Engineer: A binder for the 2'-5' RNA ligase from unclassified Roseateles faces a site where aromatic rings sit among histidines, hydroxyl groups and charged side chains. Covering such a surface strips water from polar groups, which then need new partners.

The target sequence is: MTVPRYLFVALPPQAVVDALKTFLDDQGLTSQLGGTMFQPFNWHQSLSGQFWQTAGIEAKLRAAGELLSARQVEFQMNRIVGRGTHWEFKPFGNPPGFTDLLAAVQAALRAVGVSDRGGHSPHMTVSYWAPTALRSVKIGPPIRWTIDTVSLVCGMADQSGYRYELVRQWPLHAAAPKAQHELFPDEGN

The starting minibinder, 64 residues long, is: SEARAVNNIMLAIFDAAGYDGSDDVVDREAFEKAARVVLKDASPSVRRRVRRLLRRLFRRMRFR

Folding the sequences together gives this model.
């Protein structure tokens, strides 16, 4: 039996997950992490806090996703670092548009009466209880992806495993001002 | 395997406790609540191993 928790996340494409995993392998970090490594299929960027399953919460969260309106974010991972036991992939700085994406998720949640503190930094957790700290290791060249969807997922744990199961996804808008200058409006293509 | 089950349950407990990774100081009560919830249906051997790991980590993670 599990106690489901919901959150909004950005999920890295499989090619990005594979590239990050290869980086860990090449650096010998996979072996250092051992069984403490978060399964790569669970790697994600959080866009909201977590919501314990209560009556009606999933319906509200789905409604929030339907109200969500935000632009795509060019996201990247520049390094892996471990402060204490928490190891994470991180960018240098804050990707342009990331704060706006977080604000849009919070606004959508507020519109359906769900409180969320926000304040997430750009990162993806690799381990919560790594055996050692890790000085920053640069990922060169950076591993990039475009966050073009927001996903509602449900985190569950049982005897068979721990995973985030996909509940629903919503697309994000192309970077309209830049896209309009560089591309024709959608009427033709 | 039981080792993989233990690892996955540890991930779930940390996640359920709301640990965000930015602070080495841990809220023990949040972890204990999360552990009770997540371990409810775990086998006795898995429960023992997980609780042993949590006790070890609390000593490490509470250090300033």
């Amino acid at each position: 039996m599990t106690v489901p928790r919901y959150l909004f996340v950005a999920l890295p494409p499989q090619a990005v997950v594979d590239a990050l995993k290869t980086f860990l392998d090449d650096q010998g970090l996979t072996s250092q992490l051992g069984g403490t490594m978060f399964q790569p299929f669970n790697w994600h960027q959080s866009l909201s806090g977590q919501f314990w399953q209560t009556a009606g919460i999933e319906a509200k969260l789905r409604a929030a996703g339907e109200l969500l309106s935000a632009r795509q974010v060019e996201f990247q991972m520049n390094r892996i670092v471990g402060r204490g036991t928490h190891w994470e992939f991180k960018p240098f700085g804050n990707p342009p548009g990331f704060t706006d994406l977080l604000a849009a998720v919070q606004a959508a949640l507020r519109a359906v009466g769900v409180s969320d503190r926000g304040g997430h930094s750009p990162h993806m957790t690799v381990s919560y209880w790594a055996p050692t700290a890790l000085r920053s290791v640069k990922i060169g060249p950076p591993i990039r992806w475009t966050i073009d969807t927001v996903s509602l997922v449900c985190g569950m744990a049982d005897q068979s495993g721990y995973r985030y199961e996909l509940v629903r996804q919503w697309p994000l808008h192309a970077a309209a001002p830049k896209a309009q200058h560089e591309l024709f409006p959608d009427e033709g293509n | 395997s039981e080792a993989r089950a233990v690892n996955n349950i540890m991930l779930a407990i940390f996640d359920a406790a709301g640990y965000d990774g930015s602070d080495d100081v841990v809220d023990r009560e949040a972890f204990e609540k999360a552990a009770r919830v997540v371990l409810k249906d775990a086998s006795p051997s898995v429960r023992r191993r997980v609780r042993r790991l949590l006790r070890r980590l609390f000593r490490r993670m509470r250090f300033r």

What kind of evidence do we have?

Analyst: Every structure and outcome here is a prediction, and nothing comes from a binding measurement. Each design is built on the best design so far and compared with it. Mutations are always in the binder.

Engineer: What does D24I do, replacing a loop aspartate with a branched hydrocarbon?

Analyst: The starting binder has no reliable placement on the target, so D24 has no contacts to report. The design scores below the start. Its placement is just as uncertain, which leaves the loss unexplained.

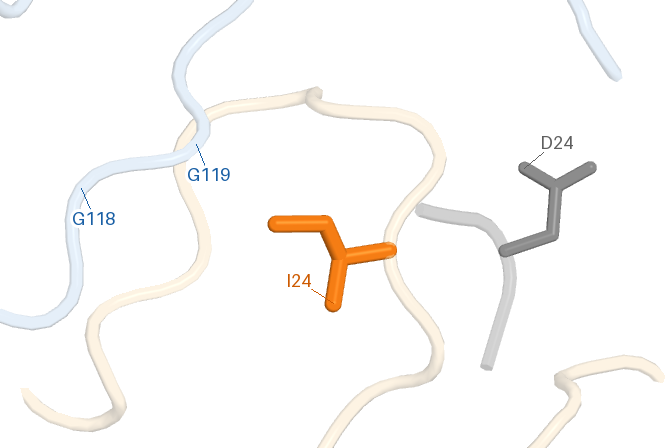
D24I near target G118 and G119, with the old binder laid onto the new pose, the old side chain gray, the new one orange and target residues blue. Here and below, any dashes link polar atoms that lie close in one sampled model; the text goes by what most predictions agree on, which may be fewer bonds.

Engineer: And L57I, in the third helix?

Analyst: L57 has no dependable partners either, and the design scores about level with the start. Moving the side chain's branch point does not settle the binder's position.

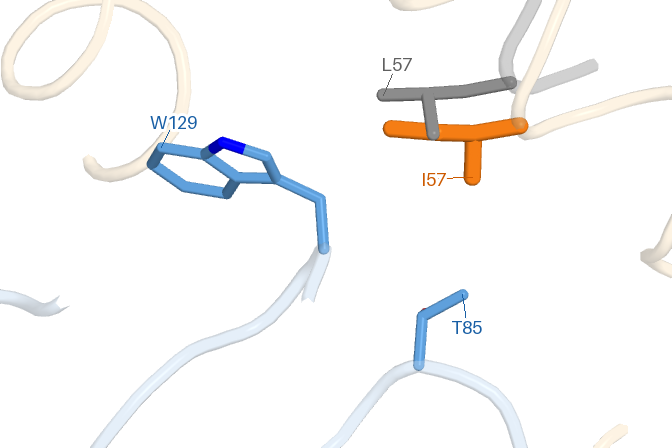
L57I, shown with target T85 and W129.

Engineer: A5S adds a hydroxyl to the first helix. What follows?

Analyst: What A5 touches is unknown at this stage. The prediction is essentially unchanged, and no partner can be assigned to the serine.

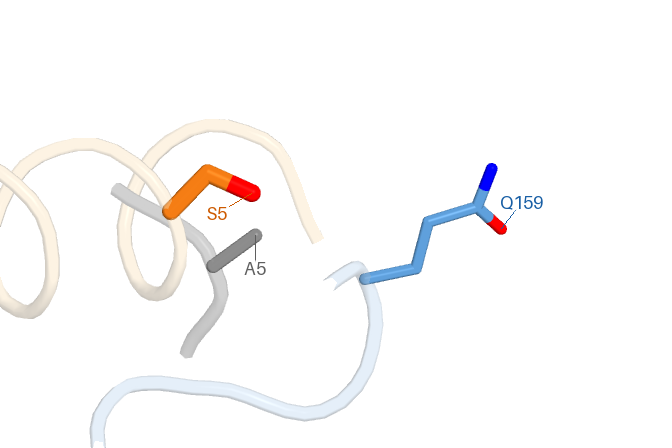
A5S, shown with target Q159.

Engineer: What about F14L, which removes a ring from the same helix?

Analyst: The ring's contacts are likewise unresolved. Leucine is predicted to weaken binding. The larger aromatic surface may be useful, but without a trustworthy pose that is a guess.

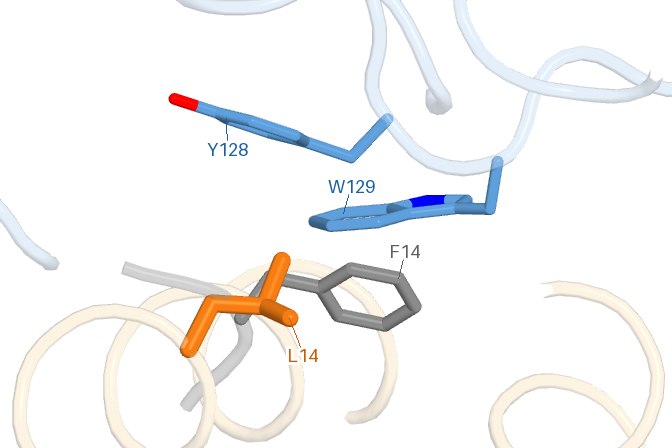
F14L beside target Y128 and W129.

Engineer: How does A16E/Y19W fare, with an acid in the first helix and a larger ring in the following loop?

Analyst: Neither original residue can be placed against the target, and the pair comes out behind. The pose stays uncertain, and the loss cannot be pinned on either mutation.

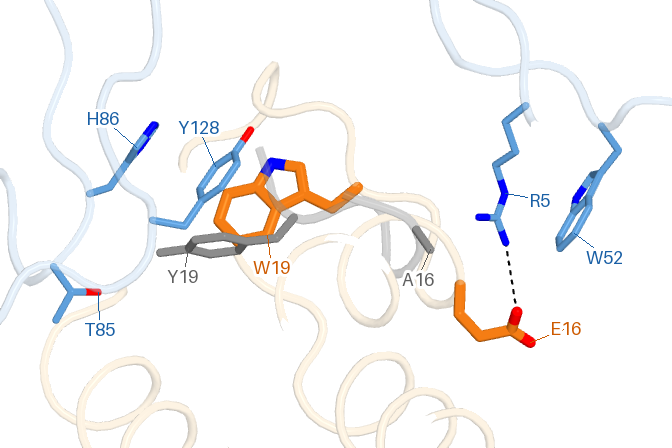
A16E/Y19W with target R5, W52, T85, H86 and Y128.

Engineer: And V38I, in the second helix?

Analyst: V38 has no established contact, and adding a carbon makes no clear difference. The starting sequence remains the best design so far.

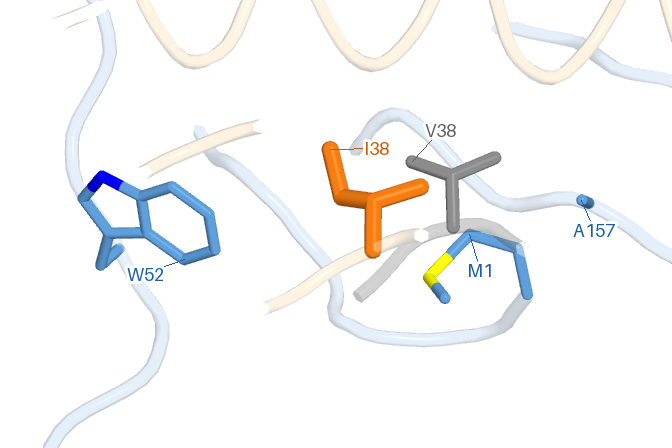
V38I, shown with target M1, W52 and A157.

Engineer: Y19V puts a short, branched side chain in the loop. What happens?

Analyst: The tyrosine has no partner we can trust. This design comes out ahead, and Y19V is carried forward. The binder now has a credible pose, with V19 resting against target Y128. A compact side chain may let the loop settle where a ring does not.

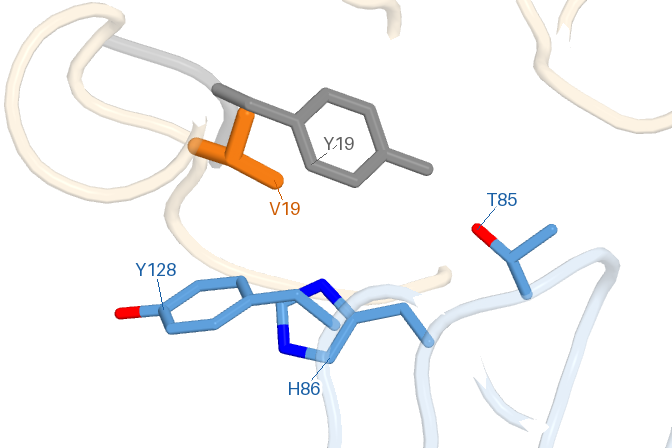
Y19V with target T85, H86 and Y128.

Engineer: What about L11N, which trades a hydrocarbon for an amide in the first helix?

Analyst: L11 lies among the target's aromatic residues F38, Y128, W129 and Y162. The mutation is predicted to strengthen binding greatly, and it is kept. N11 still touches F38 and forms a hydrogen bond to W129, while binder N7 gains contact with target G35. Tryptophan has a ring NH as well as a nonpolar face, so a small amide probably suits this spot by pairing with it.

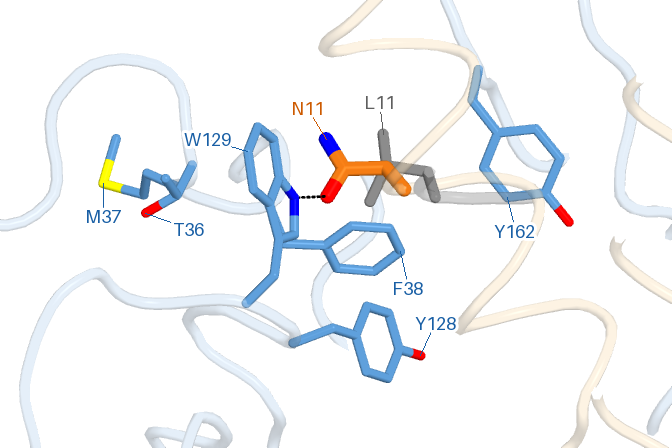
L11N among target residues including F38, Y128, W129 and Y162.

Engineer: N7E/G21D adds acids to the first helix and the loop. How does it compare?

Analyst: N7 touches target G35 and W129, and the backbone of G21 hydrogen-bonds to target H123. The pair scores above the best design so far, so both mutations stay. E7 keeps the same neighbours, while D21 meets target H120 and hydrogen-bonds to it.

The loop also rearranges. Binder D20 trades its bond to H120 for bonds to target S46 and, through its backbone, H123. Binder V19 reaches target H86, and binder S22 leaves target R83 and E88. This new network plausibly explains the gain, though neither mutation is tested alone.

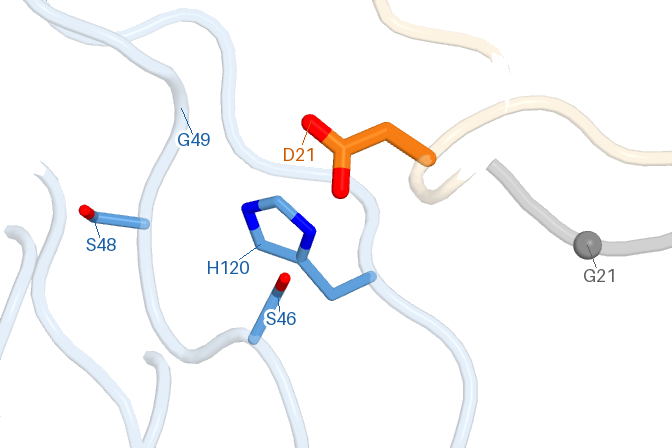
G21D with target S46, S48, G49 and H120, the old binder laid onto the new pose.

Engineer: What does D24G do, removing that loop side chain altogether?

Analyst: In the current pose D24 lies against target R83 and forms a salt bridge with it. The design comes out ahead in the prediction and becomes the best so far. G24 only grazes target H86, which binder V19 no longer touches. Binder D23 gains a salt bridge to target K90, although it also nears the like-charged E88, and binder R62 settles against R83. Glycine's backbone freedom may allow this shift. That would fit the loss with the more restrictive isoleucine, though that came in a different background.

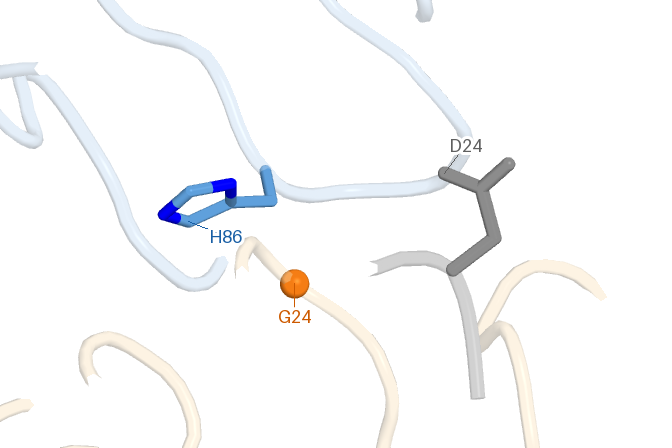
D24G near target H86, with the old binder laid onto the new pose.

Engineer: V19Y returns tyrosine to this altered loop. What is the result?

Analyst: V19 leans on target Y128. The design scores far below the best so far, so valine stays. Tyrosine touches target H86 and Y128 and hydrogen-bonds to T85, but binder D23 loses its links to target K90 and S121, and binder R62 leaves target R83. The ring seems to win its own contacts by displacing others, which also fits the earlier loss in the design containing Y19W.

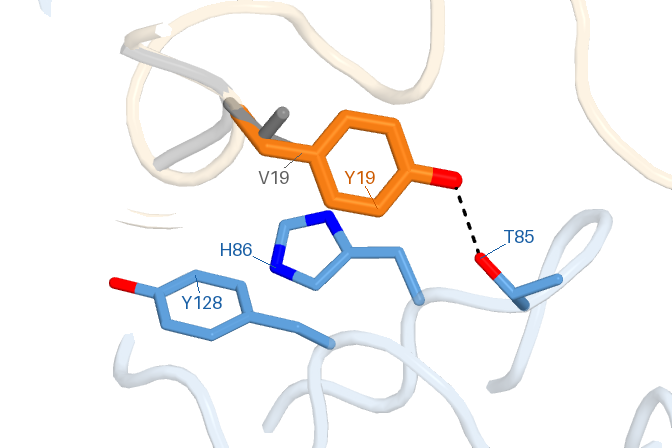
V19Y with target T85, H86 and Y128.

Engineer: And A16P, late in the first helix?

Analyst: A16 nestles against target R5 and W52. Proline is predicted to weaken binding. It keeps only R5, and binder D15 loses its salt bridge to that arginine. Binder D20 and D23 lose contact with target Y128 and S121, respectively. New hydrogen bonds, from binder N8 to the target backbone and from D15 to target Q50, apparently do not compensate. Proline lacks a backbone NH and may distort the helix as it leads into the loop.

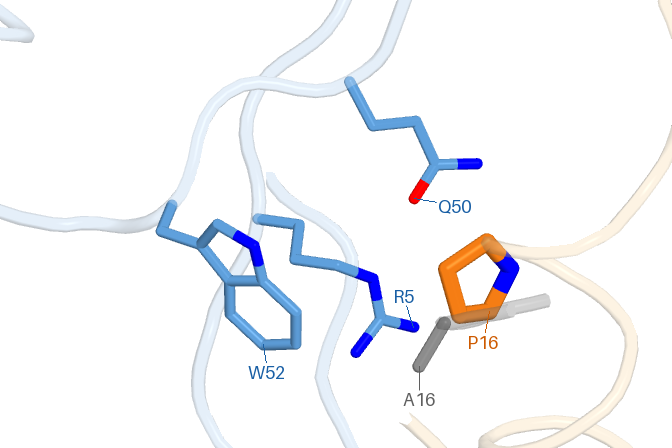
A16P beside target R5, Q50 and W52.

Engineer: D23E/V38M lengthens side chains in the loop and second helix. Where does it land?

Analyst: D23 pairs with target K90, hydrogen-bonds to S121 and touches H123, with E88 close by. V38 has no consistent partner. The design roughly ties with the best so far and is not kept. E23 preserves those interactions and also presses against E88, while M38 reaches target T2 and W52. Binder V37 meets W52 too, and binder N8 bonds to the backbone of target Y162. The contacts do not explain why these additions bring no gain.

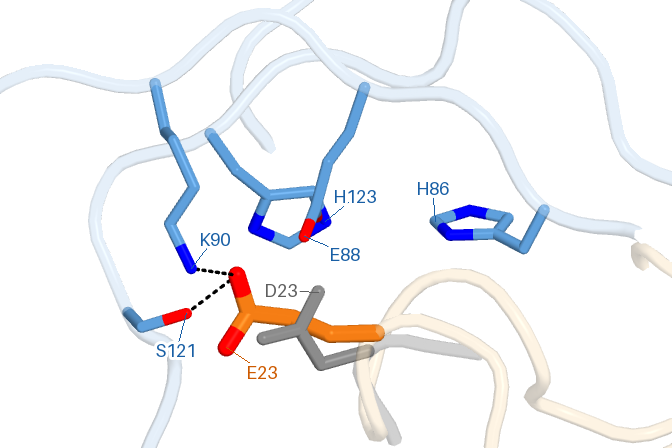
D23E with target H86, E88, K90, S121 and H123.

Engineer: What about G18Q, which gives a loop glycine a polar side chain?

Analyst: G18 just brushes target Q50. The design comes out behind. Q18 makes fuller contact with Q50, and binder D15 gains a hydrogen bond to it, so the contacts do not account for the loss. The turn may need a backbone shape that glycine adopts more easily.

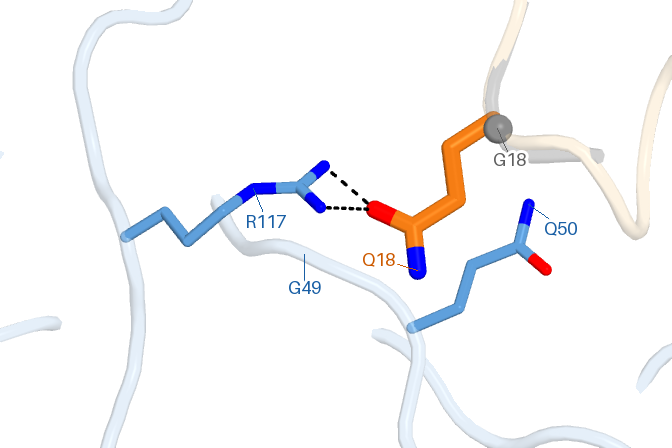
G18Q with target G49, Q50 and R117.

Engineer: How does E7V do, taking a charge off the first helix?

Analyst: E7 sits against target G35 and W129. Predicted binding is about the same, so E7 stays. Valine retains only W129, while binder N8 bonds to the backbone of target Y162 and binder V37 touches target W52. The charge appears dispensable, which hints that G21D mattered more in the earlier pair.

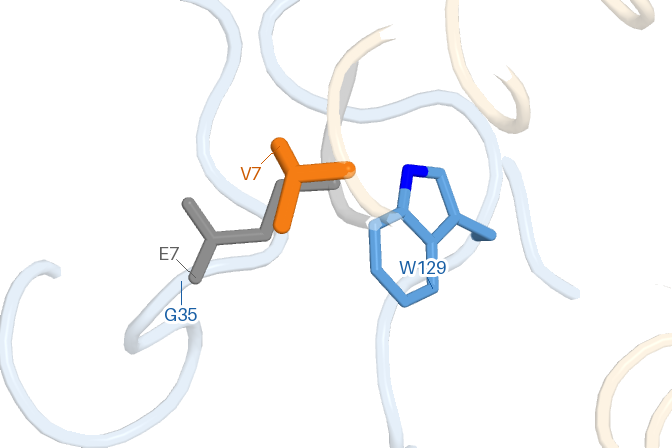
E7V beside target G35 and W129.

Engineer: Which design is best overall?

Analyst: The one carrying N7E/L11N/Y19V/G21D/D24G. It scores far above the start and has a confidently predicted interface.

Its sequence is: SEARAVENIMNAIFDAAGVDDSDGVVDREAFEKAARVVLKDASPSVRRRVRRLLRRLFRRMRFR

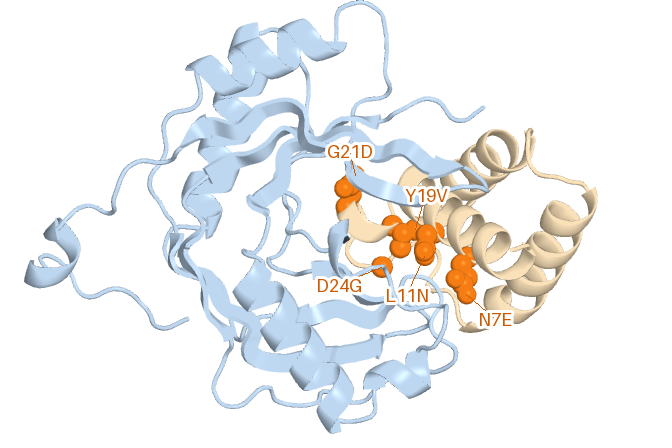
The whole final complex, with the target pale blue, the binder pale orange and the side chains that differ from the start as orange spheres.

Engineer: What does this target want from a binder?

Analyst: The predictions favor an interface carried by the first helix and the loop after it. On the helix, they prefer a small amide at position 11 to bond with target W129, and phenylalanine at 14 against target Y128 and W129. Binder D15 pairs with target R5 and hydrogen-bonds to Y128, Y162 and Y164, while a small alanine at 16 fits against R5 and W52.

In the loop, they favor compact valine at 19, glycines at 18 and 24, and acids facing the target's polar groups. Binder D20 bonds to target S46, H123 and T125, binder D21 meets target H120, and an acid at 23 pairs with target K90. Farther along, binder R60 bonds to the target backbone at G84 and from A130 to T132. The roles of D15, D20 and R60 rest on modelled contacts alone, since none is mutated.

The things to avoid are a large ring at 19, proline at 16, leucine at 11 or 14, and bulk in place of those glycines. Added contacts are no guarantee of stronger predicted binding, so judge each side chain also by whether it leaves the binder's acids with their partners.